# Antibody Fv substitutions against a Segatella oulorum helix-turn-helix protein

The starting design is an antibody Fv modelled against a helix-turn-helix protein from Segatella oulorum, possibly a single domain of it. All structures and binding effects described here come from computation, not experiment.

Target: MEKVIMKAARTDNGYCCACDLIPRWVVAYDGDINGFKDYVKESIEFYVEGRKKDGEPYNPIFDGKYCIVYDFDIPTLLDYYRGIFSFAALQTITGINQKQLAHYASGSSSPRPKQISKIKDGLRKLAKDIEMVTV

Starting design: VH: EVQLQQSGAELVKAGASVKLSCPASGLTSRILTMHWVKQRPEQGLEWIGRILGRNGITKFDPKFQGKATITADTSSNTAYLQLSSLTSEDTAVYYCAREYIYGFDYWGQGTTLTVSS VL: DIQMTQSSSSFSVSLGDRVTITCKATEDILYQLAWYQQKPGSAPRLLISGADELKTGVPSRFSGSGSGKDYTLSITSLQTEDVATYYCQQNLLGTATFGGGTKLEIK

Computed backbone of the complex, before any changes:
Amino acid sequence: MEKVIMKAARTDNGYCCACDLIPRWVVAYDGDINGFKDYVKESIEFYVEGRKKDGEPYNPIFDGKYCIVYDFDIPTLLDYYRGIFSFAALQTITGINQKQLAHYASGSSSPRPKQISKIKDGLRKLAKDIEMVTV
Amino acid sequence: EVQLQQSGAELVKAGASVKLSCPASGLTSRILTMHWVKQRPEQGLEWIGRILGRNGITKFDPKFQGKATITADTSSNTAYLQLSSLTSEDTAVYYCAREYIYGFDYWGQGTTLTVSS
Amino acid sequence: DIQMTQSSSSFSVSLGDRVTITCKATEDILYQLAWYQQKPGSAPRLLISGADELKTGVPSRFSGSGSGKDYTLSITSLQTEDVATYYCQQNLLGTATFGGGTKLEIK
Repeated sequence: MEKVIMKAARTDNGYCCACDLIPRWVVAYDGDINGFKDYVKESIEFYVEGRKKDGEPYNPIFDGKYCIVYDFDIPTLLDYYRGIFSFAALQTITGINQKQLAHYASGSSSPRPKQISKIKDGLRKLAKDIEMVTV
Repeated sequence: EVQLQQSGAELVKAGASVKLSCPASGLTSRILTMHWVKQRPEQGLEWIGRILGRNGITKFDPKFQGKATITADTSSNTAYLQLSSLTSEDTAVYYCAREYIYGFDYWGQGTTLTVSS
Repeated sequence: DIQMTQSSSSFSVSLGDRVTITCKATEDILYQLAWYQQKPGSAPRLLISGADELKTGVPSRFSGSGSGKDYTLSITSLQTEDVATYYCQQNLLGTATFGGGTKLEIK
């Protein structure tokens, strides 16, 4: 399945994102993260419909099966997962002290590349473990 | 085809309020964001504000805060502009316009509002 | 708040001229700029979006360019039907602001 990467960040009242596959396109949405993800999907569909109607070119990835993958900055990523996990749980997942994670989430401290790797690798390891658990 | 069929001309007394409508129609039309634009006689275009179809959240140019209210009825695909405490400066043509991701690709025909003293 | 300034309110032009209309934003608008044509008694018509993407049905003598805060609309070989008022518009992050407009008039 092809992946469409959306570089995303928080705004004052919501989120914004951009995609290399649609040059100079910026999507902005006022509202929560789930509404934003739905709005991004709708915006892509709207863009493709318009291009097709007008006979204008667009990246052929959008004609097939694809999934949207969000590339968050670290504050946005941690805020996204804090709705599911406590900072204590995120400490278990990442190996980073929960007070330090809180500073990363607020933006009062910025993680160095090694800390960014711990966050990413911890979350990826959890995702793989979840795939191997059945009921 | 998307069509934005705005309500008809209005003649309203100063101090009153008015509510203008912008129903959208089309077999495959999808409107994520609707905008309202003001144009006084022989003057330029002024953005009033917009509404997000998904959640009804609005944004306004600061000049229209407290003057304009924008609402929508998603079941009828209609946006509304309400203007309060009308003065002669509100005499203008009011357009609704659909946002396509790079600009406003469909515009209503405009509704002329005349505010009498 | 982002403001948009068009450098001229009107141009006197001759048929066949090359016309350039400039538009300046108070902040970087990341190519989120559109150009509209408006004739008397009609709603504006979208010509160019994303600073340089010509809309289907718009003659190829129209073009757009620019980046950052500074953008231009060009018309090569001006024709009679191009006599109109032209507006730029920023549309970054869910807001919009129009320039003051530039009216083209035949000499």

Numbering is sequential along each chain. H: and L: mark the binder's heavy and light chains, and target residues have no prefix.

CDR-H1 and CDR-H3 lie against the target helix bearing Y39, F46 and Y47, with CDR-H3 also reaching W25. CDR-H2 surrounds Y29 and D30, while the light chain meets R24, the strand residues C16 and A28, and the region from R51 to E56. Each candidate is compared with the template, the best design up to that point.

## The strands and the R24–W25 loop

H:L52→Q, in CDR-H2, gives a predicted gain and becomes the template. Leucine packs against Y29 and D30, whereas glutamine hydrogen-bonds to the backbone of A28 and D30 and rests against Y29 and Y39. An amide suits exposed strand backbone, but the cause is uncertain because other contacts also shift: L:K55 gains a salt bridge to D54, and H:R54 loses one to D38.

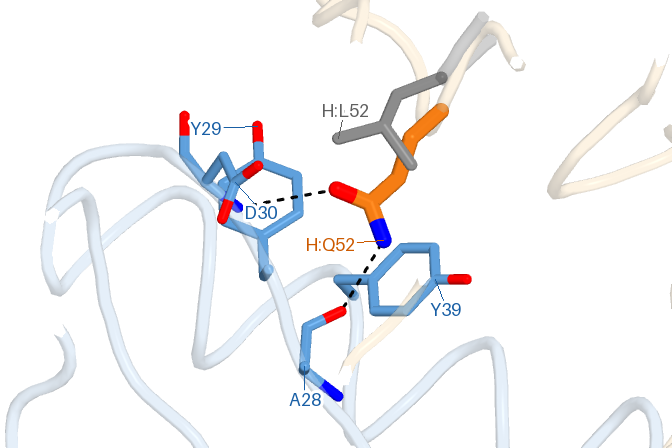
H:L52→Q beside A28, Y29, D30 and Y39, with the old side chain gray, the new one orange and target residues blue. Here and below, any dashes link polar atoms that lie close in one sampled model; the description keeps to bonds found in a majority of the models.

H:I101→D, in CDR-H3, is predicted to be severely deleterious. Isoleucine lies against W25 and Y47, and with aspartate no reliable binding pose emerges. Burying a charge against these aromatic rings is probably costly.

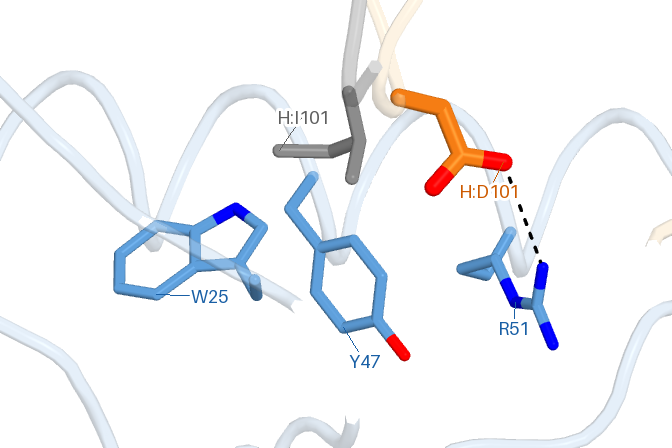
H:I101→D with W25, Y47 and R51.

L:Y31→F, in CDR-L1, is predicted to be neutral. Either ring packs against R24, so the hydroxyl appears dispensable.

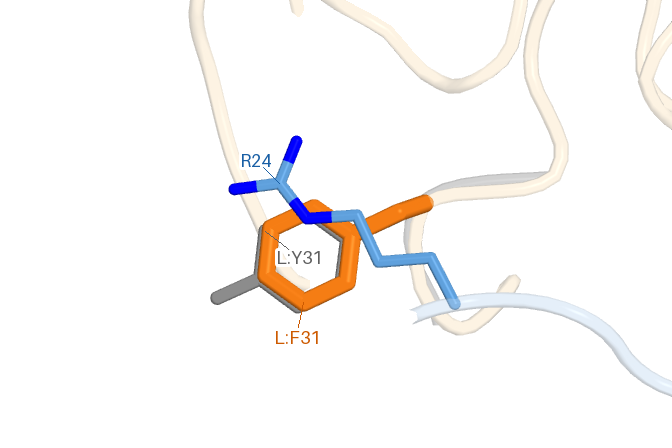
L:Y31→F beside R24.

L:L93→T, in CDR-L3, underperforms in silico. Leucine covers C16 and A28, but the shorter, more polar threonine only grazes A28. The lost nonpolar contact is a plausible cause.

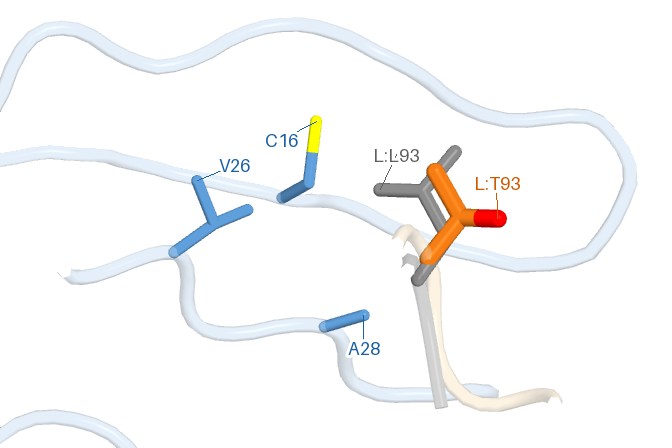
L:L93→T with C16, V26 and A28.

L:L93→Y is predicted to be harmless but brings no advantage, so leucine stays. Tyrosine retains C16 and A28 and adds V26. This patch seems to need sufficient reach without rewarding extra bulk.

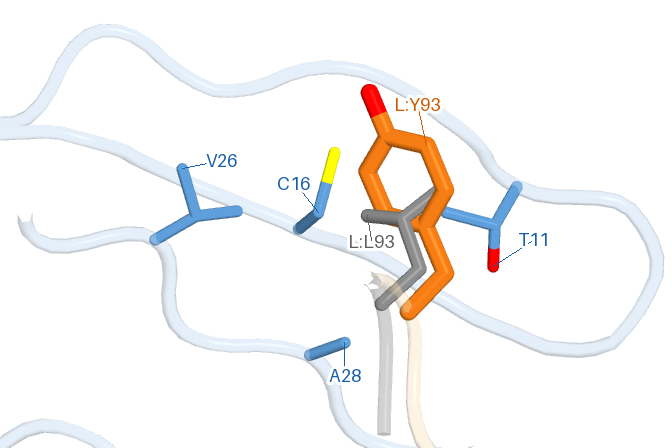
L:L93→Y with T11, C16, V26 and A28.

H:Y102→F, in CDR-H3, leaves predicted binding about the same and is not adopted here. The hydrogen bond to the P23 backbone disappears, while the ring stays on W25 and also meets R24. Ring packing may suffice at this position.

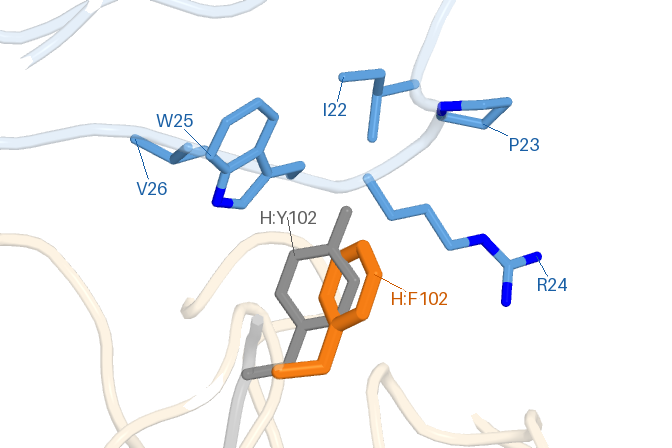
H:Y102→F beside target residues I22 to V26.

## The helix around F46

H:R98→D, at the base of CDR-H3, is expected to yield a weaker binder. Arginine's long side chain lies against F46, which aspartate scarcely reaches, and the hydrogen bond from H:Y106 to K53 is also lost. Shortening the side chain or reversing its charge could be responsible.

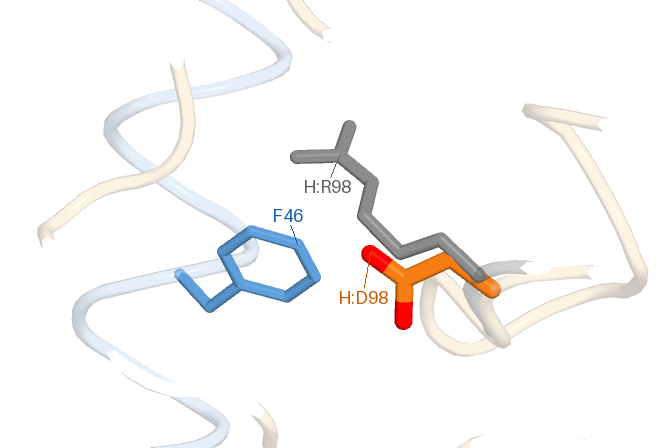
H:R98→D beside F46.

H:Y100→F, also in CDR-H3, produces a predicted loss. Packing against F46, Y47 and G50 persists, but the hydrogen bonds to the backbone of Y47 and R51 vanish. Unlike the hydroxyls of L:Y31 and H:Y102, this one appears to be an important anchor.

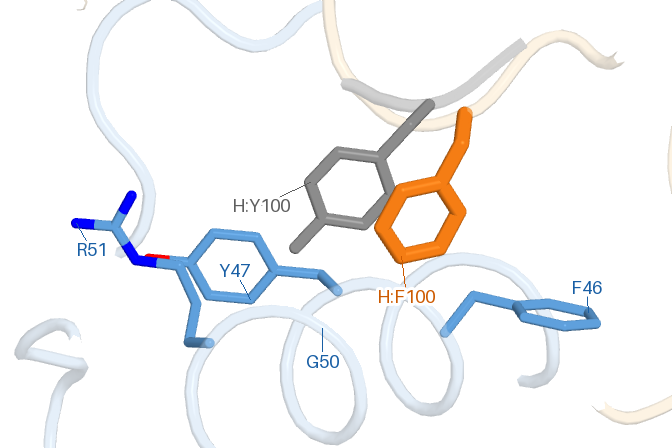
H:Y100→F with F46, Y47, G50 and R51.

## CDR-H2 and the tip of CDR-H3

H:Q52→I together with H:Y102→F is predicted to be neutral, and the template stands. Isoleucine replaces glutamine's backbone hydrogen bonds with packing across Y29, D30 and Y39, while phenylalanine keeps W25 and loses the P23 bond. H:R54 regains its salt bridge to D38. Glutamine's hydrogen bonds therefore seem replaceable, and polarity alone cannot explain its advantage over leucine.

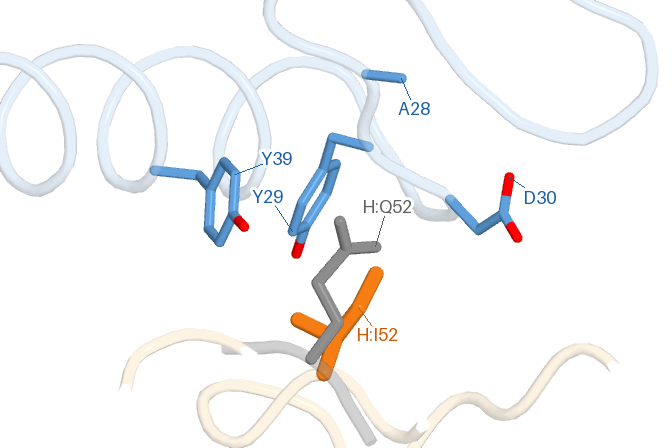
H:Q52→I with A28, Y29, D30 and Y39.

H:G53→H combined with H:Y102→F outperforms in silico, and both enter the template. Phenylalanine again trades the P23 bond for contact with R24. Since it is neutral alone, histidine probably supplies the gain, although direct contacts do not explain how: glycine just brushes Y39, and histidine has no consistent target partner. An indirect effect on the loops is possible, as H:R30 now packs against F46, H:R54 pairs with D38, and H:T33 loses its hydrogen bond to Y39.

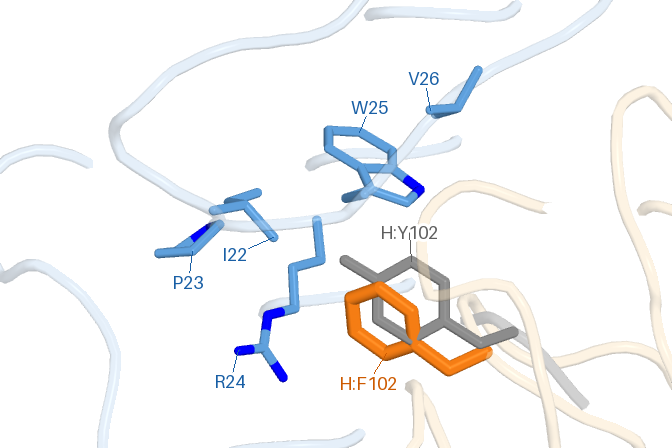
H:Y102→F, one of the paired substitutions, beside target residues I22 to V26.

## The light-chain rim and the W25–Y47 patch

L:L30→W with L:T56→K yields no clear predicted change, and neither is kept. In CDR-L1, tryptophan covers R24 and V26, whereas leucine hardly reaches R24. In CDR-L2, lysine gives up threonine's hydrogen bonds to E56, instead lying against D54 and bonding to its backbone. The substitutions may each be neutral or may offset one another.

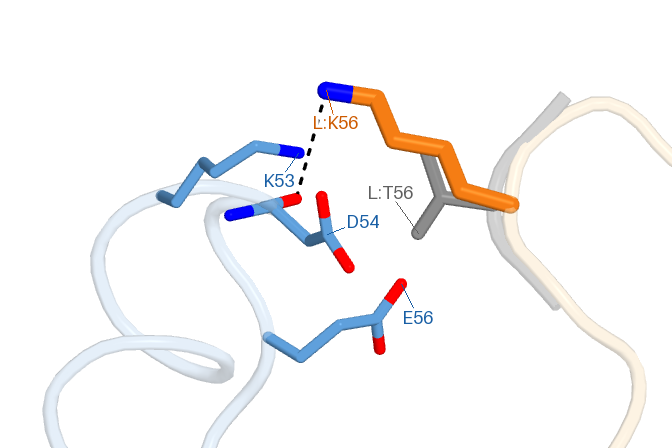
L:T56→K with K53, D54 and E56.

H:I101→P is predicted to be harmless, without displacing isoleucine. Proline preserves contact with W25 and Y47 and adds F46. Set against the aspartate result, this suggests that nonpolar character matters more here than exact shape.

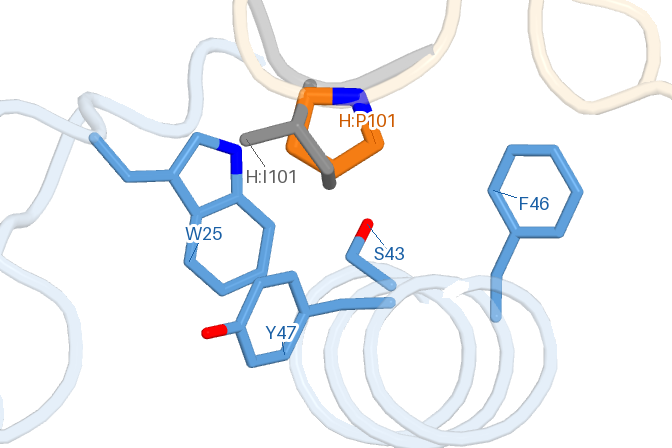
H:I101→P with W25, S43, F46 and Y47.

L:D52→E, in CDR-L2, performs much like the template in silico. Both acids form a salt bridge with R24, and glutamate's additional packing brings no evident benefit, so aspartate remains.

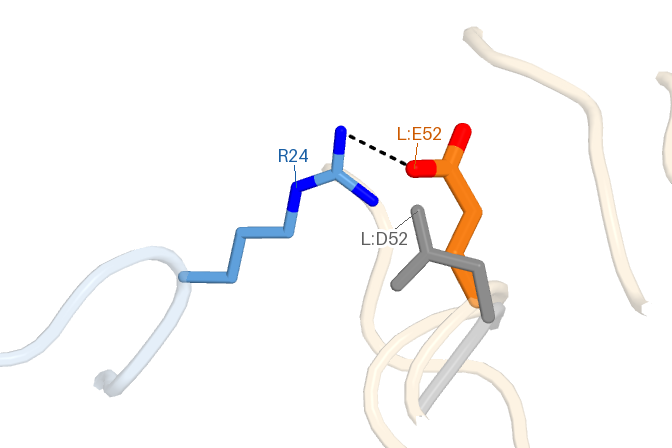
L:D52→E beside R24.

## The face formed by A28, D30 and Y39

H:R54→Y, in CDR-H2, is predicted to be harmful. Arginine forms salt bridges with D38 and E42, whereas tyrosine only packs against Y29, Y39 and E42. H:R30 also loses its contact with F46 and its salt bridges to E45 and E49. This acidic helix face appears to prefer positive charge to another ring.

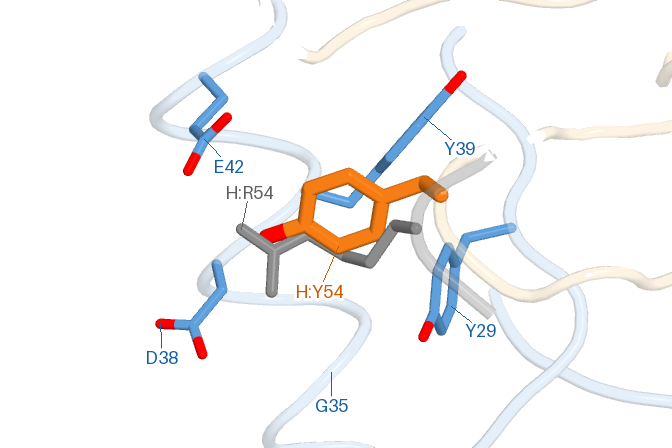
H:R54→Y with Y29, G35, D38, Y39 and E42.

H:I57→F, also in CDR-H2, has a neutral predicted effect and is not carried forward. Phenylalanine keeps isoleucine's contact with D30 and extends to N13. These polar partners may offer little to a larger hydrophobic group.

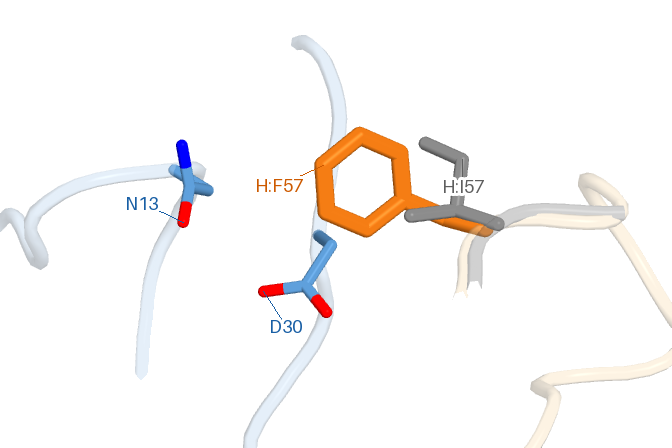
H:I57→F with N13 and D30.

H:T33→K, in CDR-H1, is predicted to be beneficial and is retained. Threonine makes only marginal contact with Y39 in this template, while the longer lysine hydrogen-bonds to the A28 backbone, a contact that H:Q52 relinquishes. H:Q52 gains packing against D30, L:Q32 against V26 and L:T56 against D54, so the benefit may reflect a better overall fit as well as the lysine bond.

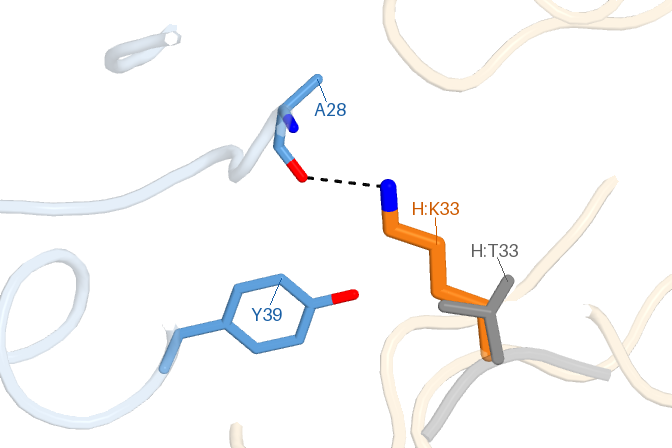
H:T33→K with A28 and Y39.

## The resulting interface

The best design carries H:T33→K, H:L52→Q, H:G53→H and H:Y102→F, with the light chain unchanged. It is expected to be a much stronger binder than the starting design, although confidence in its modelled interface is only moderate.

Best design: VH: EVQLQQSGAELVKAGASVKLSCPASGLTSRILKMHWVKQRPEQGLEWIGRIQHRNGITKFDPKFQGKATITADTSSNTAYLQLSSLTSEDTAVYYCAREYIFGFDYWGQGTTLTVSS VL: DIQMTQSSSSFSVSLGDRVTITCKATEDILYQLAWYQQKPGSAPRLLISGADELKTGVPSRFSGSGSGKDYTLSITSLQTEDVATYYCQQNLLGTATFGGGTKLEIK

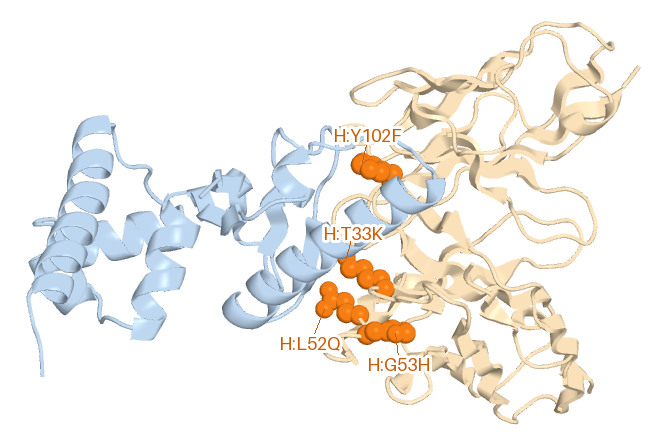
The whole complex, with the target pale blue, the binder pale orange and side chains that differ from the start as orange spheres.

## What the target wants from a binder

On the aromatic surface of W25, F46 and Y47, the predictions favor a nonpolar residue at H:101, a tyrosine at H:100 whose hydroxyl reaches the helix backbone, and arginine over aspartate at H:98. Either phenylalanine or tyrosine serves at H:102. Near C16 and A28, L:93 needs the reach of leucine or tyrosine.

Along the acidic helix face, the models favor arginine at H:54, with H:R30 supplying further salt bridges. H:R50 and H:K59 pair with D30, though neither is varied. The A28–D30 strand is best served by lysine at H:33 and glutamine at H:52, where isoleucine is also tolerated alongside H:F102. Histidine at H:53 appears to help indirectly.

The substitutions to avoid, on these predictions, are aspartate at H:101 above all, then aspartate at H:98, phenylalanine at H:100, tyrosine at H:54 and threonine at L:93. Extra bulk at H:57 or L:93 adds contacts without a predicted gain.